The target is a DUF47 family protein from Candidatus Methanomethylicales. The site comprises its N-terminal strand, the loop that follows, and a separate loop leading into a helix.

Target sequence: MWRRLASLPFRGTSEKLREHQSLVLKSVELLGELVSACRMGDWAQVRSTAERIAALEREADEVKRGIEINLYKGTLFVGLKEDFLRLAEALDAISDRAKDASRIISSREPRQGELQAFFQDCPNVERLIAGTIEIVRDLEGAVGLLDKDSKEAIAAAHRVEKTEERLDEIKLDILMQLSRHESEFSTLTYLQLRDFILMVDAIADAAEDGSDVLTAMILKATF

Starting 65-residue minibinder: MTLEEAARAFLREVLREQGLDEYDPDDDFSVELIGPERLPDGRLRARAIFYPDPDDGVIILERED

Backbone model:
Amino acid sequence: MWRRLASLPFRGTSEKLREHQSLVLKSVELLGELVSACRMGDWAQVRSTAERIAALEREADEVKRGIEINLYKGTLFVGLKEDFLRLAEALDAISDRAKDASRIISSREPRQGELQAFFQDCPNVERLIAGTIEIVRDLEGAVGLLDKDSKEAIAAAHRVEKTEERLDEIKLDILMQLSRHESEFSTLTYLQLRDFILMVDAIADAAEDGSDVLTAMILKATF
Amino acid sequence: MTLEEAARAFLREVLREQGLDEYDPDDDFSVELIGPERLPDGRLRARAIFYPDPDDGVIILERED
Repeated sequence: MWRRLASLPFRGTSEKLREHQSLVLKSVELLGELVSACRMGDWAQVRSTAERIAALEREADEVKRGIEINLYKGTLFVGLKEDFLRLAEALDAISDRAKDASRIISSREPRQGELQAFFQDCPNVERLIAGTIEIVRDLEGAVGLLDKDSKEAIAAAHRVEKTEERLDEIKLDILMQLSRHESEFSTLTYLQLRDFILMVDAIADAAEDGSDVLTAMILKATF
Repeated sequence: MTLEEAARAFLREVLREQGLDEYDPDDDFSVELIGPERLPDGRLRARAIFYPDPDDGVIILERED
């Protein structure tokens, strides 16, 4: 009995998509190292990790441009190509926001001990980062299932949505804790922390956007 | 029916399901056949890789007995 294994909008789609996904995921994983460096007060490591995240984002952008160039060739698979473009844009937004978050926190060294104390006293920052890594892994797993198991891909997309809801609550708790202790920070450090937390949350928003695209791709195949 | 002929017949159904039925499996696609090969459990597997254009995409079909 014959079955279709894959319909790919260009040759090497799976390899290029896996390469892009790997770079995007690594950029988000390095936010965990960045937060650990902040907790230890190691600003040389904060700056070097932020530089690595920016380098990964540049590489991911190059891979995405390669995908785009191939998708503009030919006339077959027009609808699938459009869907892959939207998906690639959502994935690229993840690494872009990881870079922006890293630049927010590395843009200045706060007064001695301020960030260290906050990250040590607020375990929800680490929970936010771990959940952000988890949501990106779930999205990328769902993408890898598109041509293999669409039912499981939808299940993974639902986990992305559930994780985003949980992360939004963690974000709100962090912001409330930050507000209750604002007198313990300089104004610039308070804004730096708030902007960092909001940008990390924006990564989860981009992952949810990607899950919406992926769900739409699967629903079009069923109609 | 040859392996290629069977694969092209199935490609016609795949194209219909994907809304690509204006394309002709015989005229618009080249094919690369892989196998048949014997798997460790004794089954035979064959693949047909269809190329509408070197840079436009691929459709990969597989048969196992």

In the starting design, the binder's fourth strand pairs with the target backbone between Arg3 and Leu8, while its first helix lies against target Trp2, Arg3 and Arg4. Other binder side chains meet target Leu76 and Phe77. All structures and binding outcomes here are computed, not measured. Each variant is made from, and compared with, the best design so far, called the incumbent.

## Variant 1: E62P

Binder Glu62, in the fourth strand, forms a backbone hydrogen bond and a salt bridge with target Arg3 and rests against Leu5. Proline here is predicted to weaken binding. No reliable bound structure emerges. Proline lacks both an amide hydrogen and a negative charge, so it probably compromises the strand pairing as well as the salt bridge.

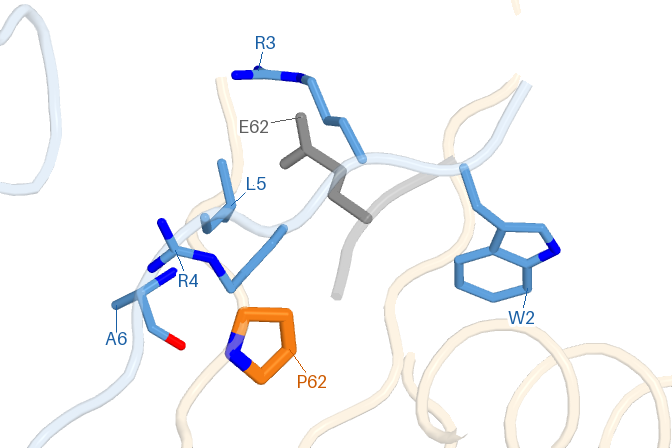
E62P overlaid on the earlier design's pose, with the old side chain gray, the new one orange and target Trp2 through Ala6 blue. Only one of the repeated predictions is pictured each time, with dashes for its possible hydrogen bonds; a bond that most other predictions lack is treated as absent in the text.

## Variant 2: Y51H

Binder Tyr51, in the third strand, lies against target Arg11. Histidine leaves predicted binding about the same, and tyrosine is retained. The smaller ring only grazes Arg11, while binder Asp55 gains a hydrogen bond to the backbone of target Leu76. The two changes may offset each other.

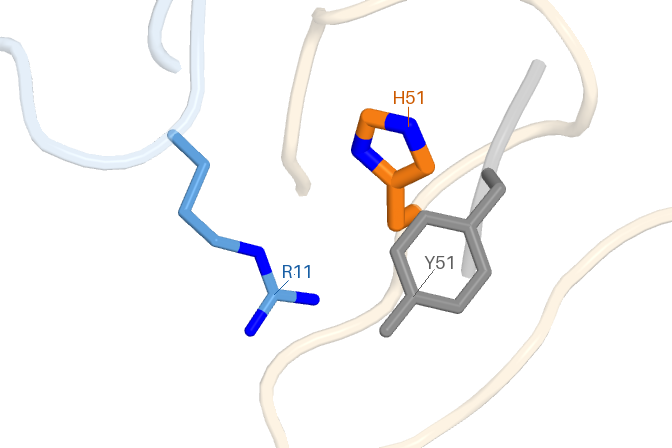
Y51H beside target Arg11.

## Variant 3: I59W

Binder Ile59, in the fourth strand, contacts target Arg4 and Phe77. The substitution is predicted to weaken binding and is dropped. The variant cannot be placed on the target with confidence. Tryptophan may be too bulky for this space, and it gives up the beta branching that suits a strand.

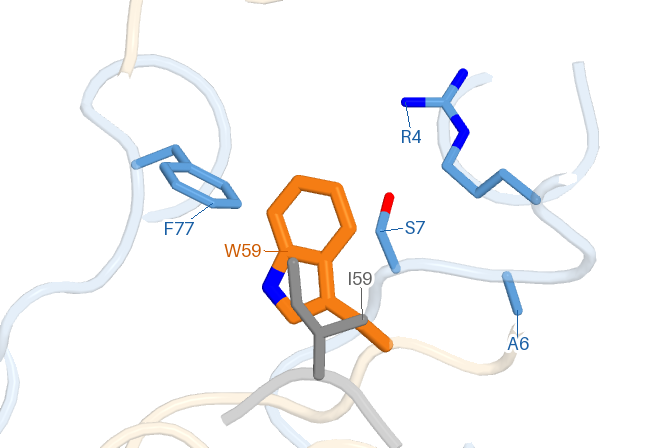
I59W with target Arg4, Ala6, Ser7 and Phe77.

## Variant 4: P54G+D56E+G57V

Binder Pro54 sits in a loop without steady target contact. At the start of the fourth strand, Asp56 and Gly57 only brush the target, around Pro9, Phe10 and Phe77. Together the substitutions are predicted to strengthen binding greatly, and this variant becomes the incumbent.

Binder Glu56 now lies against target Phe10 and hydrogen-bonds to the Arg11 backbone, Val57 meets target Phe77, and Gly54 skims target Lys73 and Gly74. The binder also shifts, bringing its Phe10 onto target Arg4 and its Val14 and Leu15 onto target Phe77, while giving up some contacts with target Trp2 and Leu5. Better burial of the target's two phenylalanines is a plausible explanation, but no single substitution can be credited.

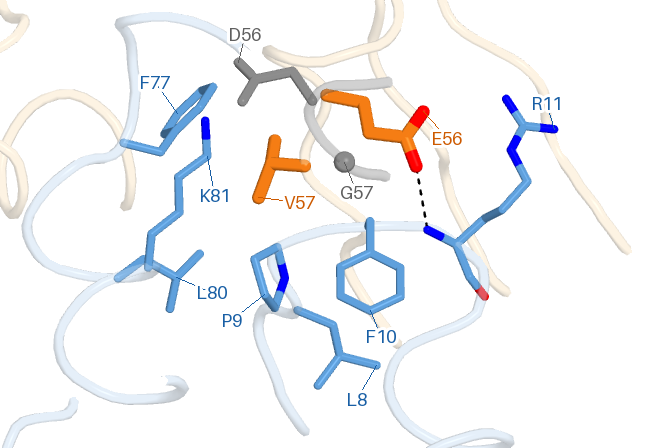
D56E and G57V with target Leu8 through Arg11, Phe77, Leu80 and Lys81.

## Variant 5: V58R

Binder Val58 pairs with the backbone of target Leu8, and its side chain nestles among Leu8, Phe10 and Arg11. Arginine is predicted to weaken binding sharply, so valine stays. There is no dependable model of the complex, but a positive charge is probably ill suited to a largely nonpolar patch bordered by Arg11.

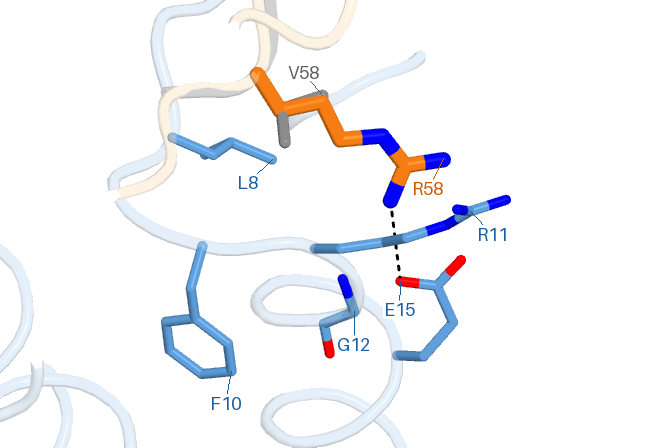
V58R with target Leu8, Phe10, Arg11, Gly12 and Glu15.

## Variant 6: D21P

Binder Asp21 lies in a loop after the first helix and has no steady target contact. Proline is predicted to strengthen binding, and D21P is carried forward.

Pro21 makes no steady contact either. Elsewhere, binder Arg43 gains a salt bridge and a backbone contact with target Asp147, though it also nears the like charge of Lys148. Binder Ala6, Val14 and Gln18 lose interactions with target Trp2, Phe77 and Gly79, respectively. These mixed changes do not clearly explain the gain; proline may help by stiffening the loop.

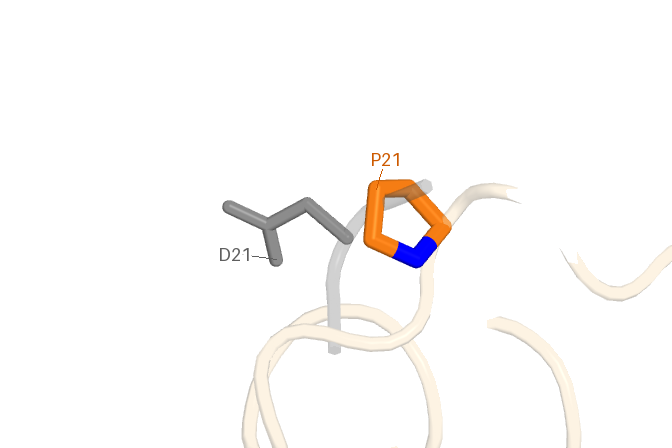
D21P, with no target residue close enough to be drawn.

## Variant 7: V14M

Binder Val14, in the first helix, touches target Arg4 in the incumbent. A large weakening of binding is predicted for methionine, and the incumbent stands. The bound arrangement is uncertain, though the longer side chain may crowd the space between helix and target.

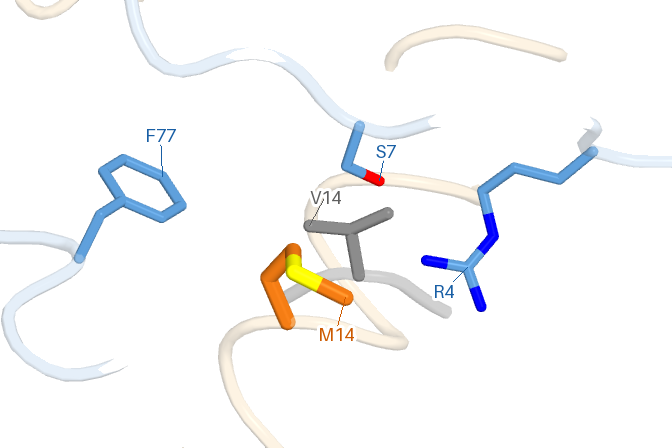
V14M overlaid on the earlier design's pose, with target Arg4, Ser7 and Phe77.

## Variant 8: E62W

Binder Glu62 still holds target Arg3 through both backbone and charge, and it contacts Leu5. Tryptophan is predicted to weaken binding severely and is rejected. No trustworthy complex results. Unlike proline, tryptophan keeps its amide hydrogen, so the two variants together suggest that the acidic side chain matters, although bulk may add to the penalty here.

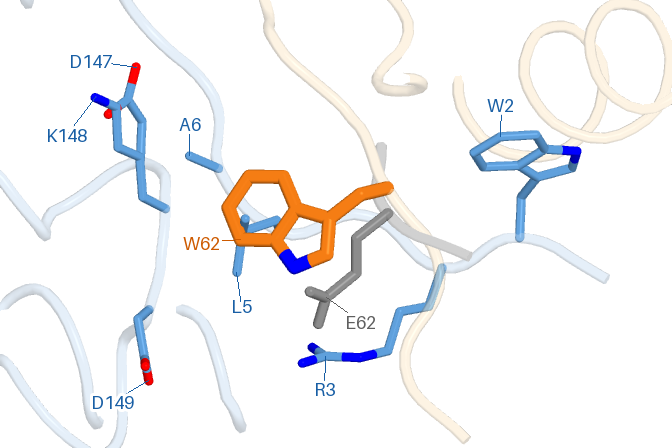
E62W overlaid on the earlier design's pose, with target residues including Arg3, Leu5 and Asp147.

## Variant 9: E17D

Binder Glu17, in the first helix, forms a salt bridge with target Arg4. Shortening it to aspartate is predicted to weaken binding greatly, so glutamate remains. Asp17 has no steady target contact, and a salt bridge between binder Arg45 and target Glu15 also disappears. The charge is unchanged, which suggests that reaching Arg4 takes glutamate's extra methylene group.

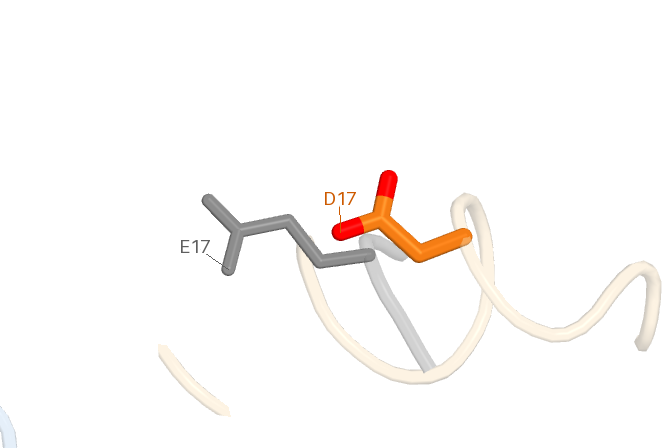
E17D with the old binder overlaid on the new pose and no target residue close enough to be drawn.

## Variant 10: E17R+R38A+E56R

Binder Glu17 pairs with target Arg4, Arg38 in the second strand grazes target Trp2, and Glu56 engages target Phe10 and the Arg11 backbone. Predicted binding weakens greatly with this combination, and none of it is kept.

Binder Arg17 reaches target Phe223 and the Lys220 backbone but places a positive charge beside Arg4. Ala38 has no steady contact, Arg56 makes only glancing ones, and binder Glu13 loses its own salt bridge to target Arg4. Reversing two charges against an arginine-rich segment is a likely cause, although the individual effects cannot be separated.

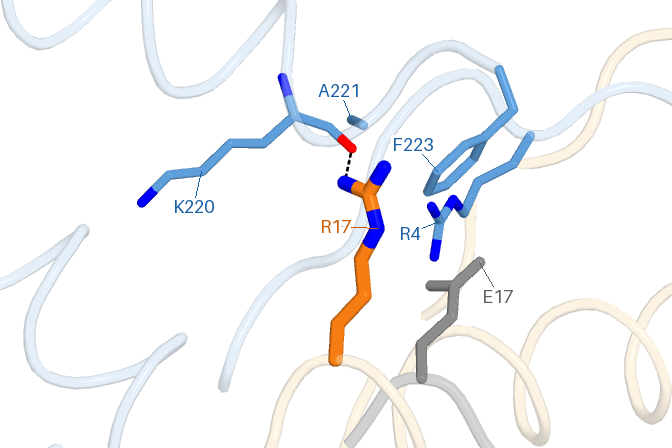
E17R with target Arg4, Lys220, Ala221 and Phe223.

## Variant 11: P52H

Binder Pro52, in the third strand, touches target Leu76 in the starting design but has no steady contact in the incumbent. Histidine is predicted to strengthen binding, making this variant the incumbent.

His52 lies against target Leu76. The binder's Ala6, Val14 and Gln18 interactions lost with D21P return, and its Arg43 leaves target Asp147 and Lys148. Because variant 10 regains the same three interactions, they appear insufficient on their own, and the ring's contact with Leu76 is the more direct explanation.

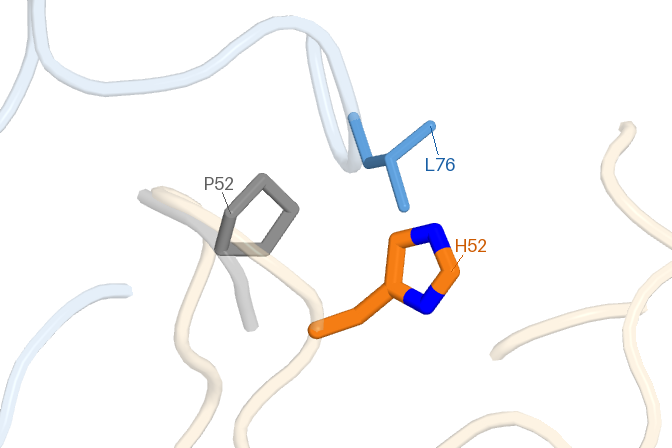
P52H beside target Leu76, with the old binder overlaid on the new pose.

## Variant 12: P36I+L44I+V58F

Binder Pro36, in a loop, and Leu44, in the third strand, both contact target Trp2, while Val58 sits against target Leu8, Phe10 and Arg11. The set is predicted to weaken binding greatly and is discarded. The binder's position cannot be reliably modelled. All three new side chains are nonpolar, so poor shape fit is plausible, but any of them could be responsible.

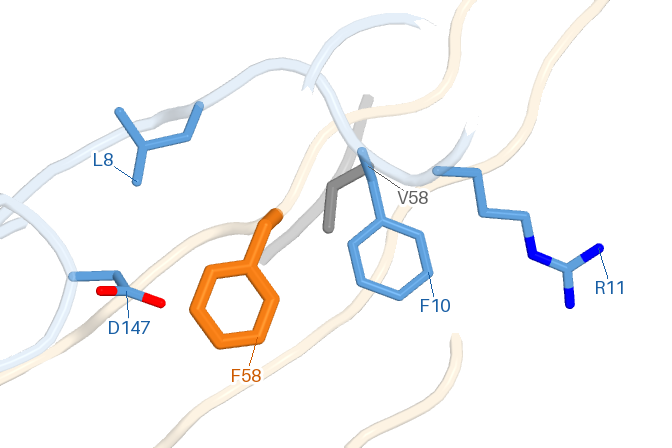
V58F with target Leu8, Phe10, Arg11 and Asp147.

## Variant 13: E56M

Binder Glu56 rests on target Phe10 and hydrogen-bonds to the Arg11 backbone. With methionine, binding is predicted to weaken sharply, and the incumbent is unchanged. Met56 touches both residues but lacks the hydrogen bond. Binder Glu13 also loses its salt bridge and Gln18 its packing against target Phe77 and Gly79, despite new contacts from binder Asp55 and Ile60. Nonpolar contact apparently cannot replace the carboxylate's polar anchor.

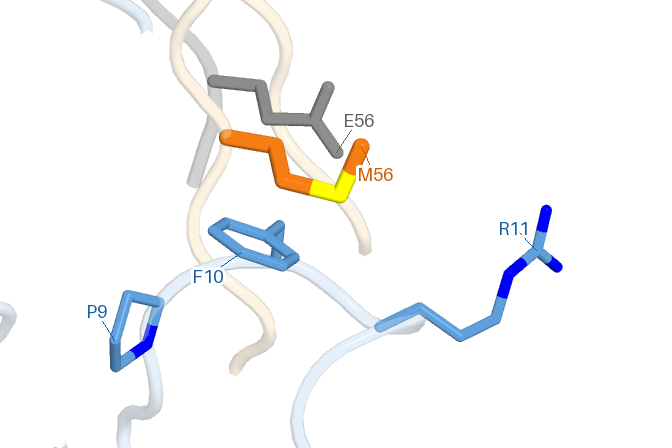
E56M with target Pro9, Phe10 and Arg11.

## Variant 14: I60L

Binder Ile60, midway along the fourth strand, pairs with the backbone of target Leu5 and Ala6 and packs against both, as well as Leu8. Predicted binding is essentially unchanged by leucine, so isoleucine stays. Leu60 preserves the backbone bonds and the Leu8 contact, trading its other packing for target Asp147. Strand pairing seems to matter more here than the exact branching of the side chain.

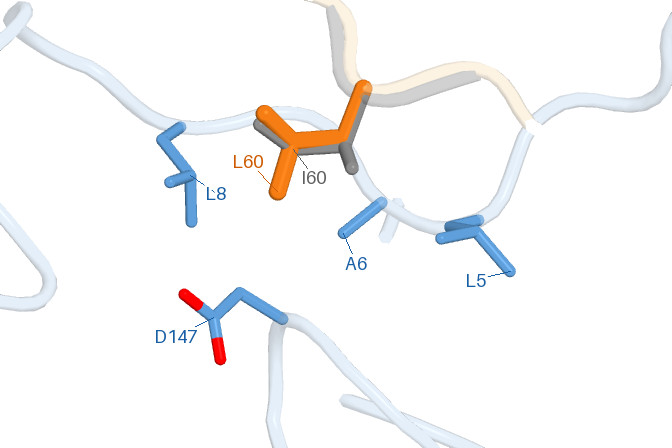
I60L with target Leu5, Ala6, Leu8 and Asp147.

## Variant 15: V58M

Binder Val58 contacts target Leu8, Phe10 and Arg11 from within the paired strand. Methionine makes little difference to predicted binding and is not adopted. It keeps the backbone bond and the Leu8 and Arg11 contacts but leaves Phe10. Binder Ile60 gains contact with target Asp147, while Glu13 loses its salt bridge to target Arg4. A flexible, uncharged side chain appears to be tolerated at position 58.

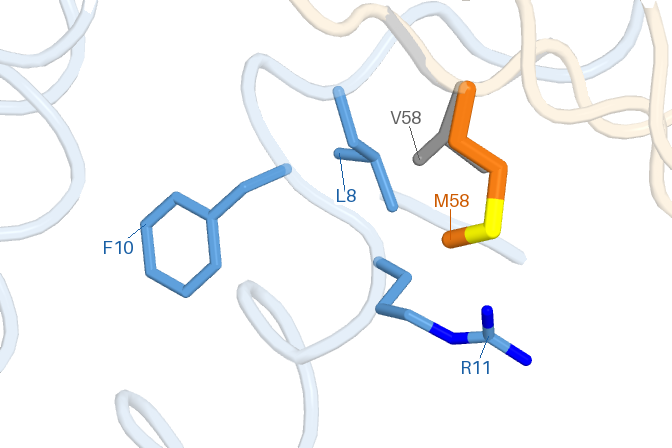
V58M with target Leu8, Phe10 and Arg11.

## Variant 16: V58R

Arginine again replaces binder Val58 against target Leu8, Phe10 and Arg11, now in a design carrying D21P+P52H. It is predicted to weaken binding greatly, and valine is retained. Arg58 keeps the backbone bond and packing with Leu8 but loses Phe10 and Arg11, and binder Glu13, Val14 and Gln18 each lose an interaction. Since methionine is tolerated, charge is a likelier cause than length alone.

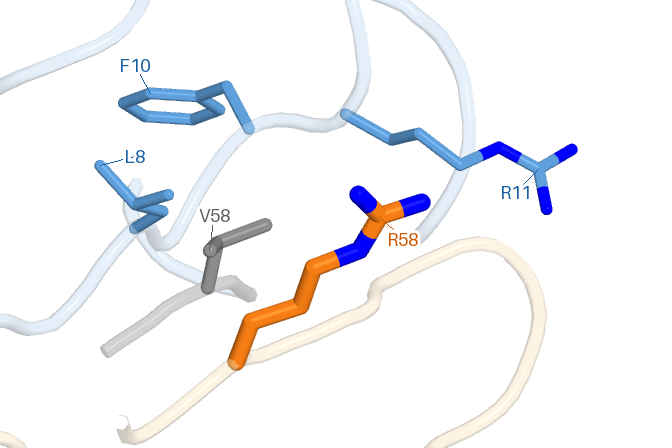
V58R with target Leu8, Phe10 and Arg11.

## Variant 17: I59A

Binder Ile59 lies against target Arg4 in the incumbent. Truncation to alanine is predicted to weaken binding, so isoleucine remains. Ala59 only brushes target Ala6, and binder Arg45 loses contact with target Leu5. With tryptophan also disfavored, this position seems to need a side chain of intermediate size.

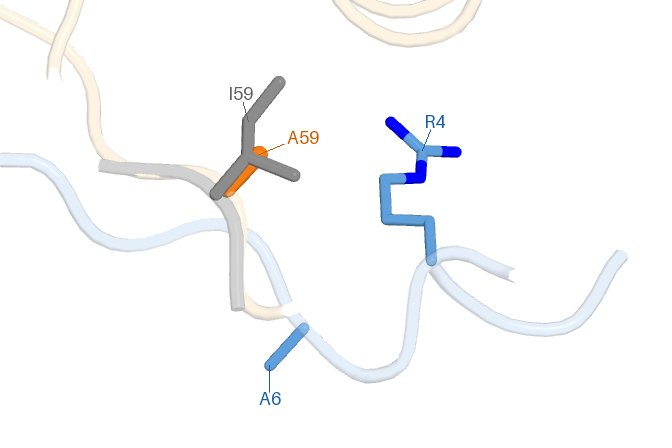
I59A with target Arg4 and Ala6.

## The resulting design

The best design overall is variant 11, which carries D21P+P52H+P54G+D56E+G57V. Together these substitutions are predicted to strengthen binding greatly over the starting design, and the interface is modelled with confidence.

Final sequence: MTLEEAARAFLREVLREQGLPEYDPDDDFSVELIGPERLPDGRLRARAIFYHDGDEVVIILERED

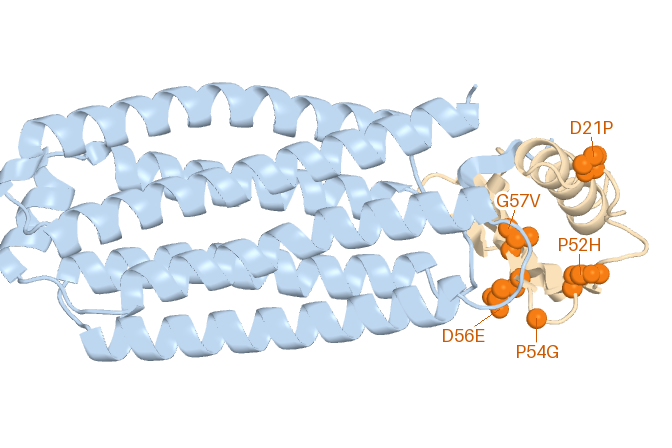
The final complex, with the target pale blue, the binder pale orange and side chains that differ from the start shown as orange spheres.

The predictions favor a binder strand that pairs with the target's N-terminal strand through positions 58, 60 and 62. Along it, they favor glutamate at 56 for the target Arg11 backbone, valine or methionine at 58, isoleucine at 59, isoleucine or leucine at 60, and glutamate at 62 for target Arg3. On the binder's first helix, they favor compact valine at 14 and a glutamate at 17 long enough to reach target Arg4.

Around target Leu76 and Phe77, the preferred design places histidine at 52 and valine at 57, although Val57, like Gly54, is supported only as part of a combination. Proline is favored at loop position 21 despite having no steady contact, and target Trp2 stays surrounded by largely nonpolar binder residues, including Leu3, Phe10, Pro36, Leu44 and Leu61. The predictions argue against adding positive charge near target Arg4 or Arg11, shortening or removing the anchoring glutamates, placing proline at 62, enlarging 14 or 59, and cutting 59 back to alanine.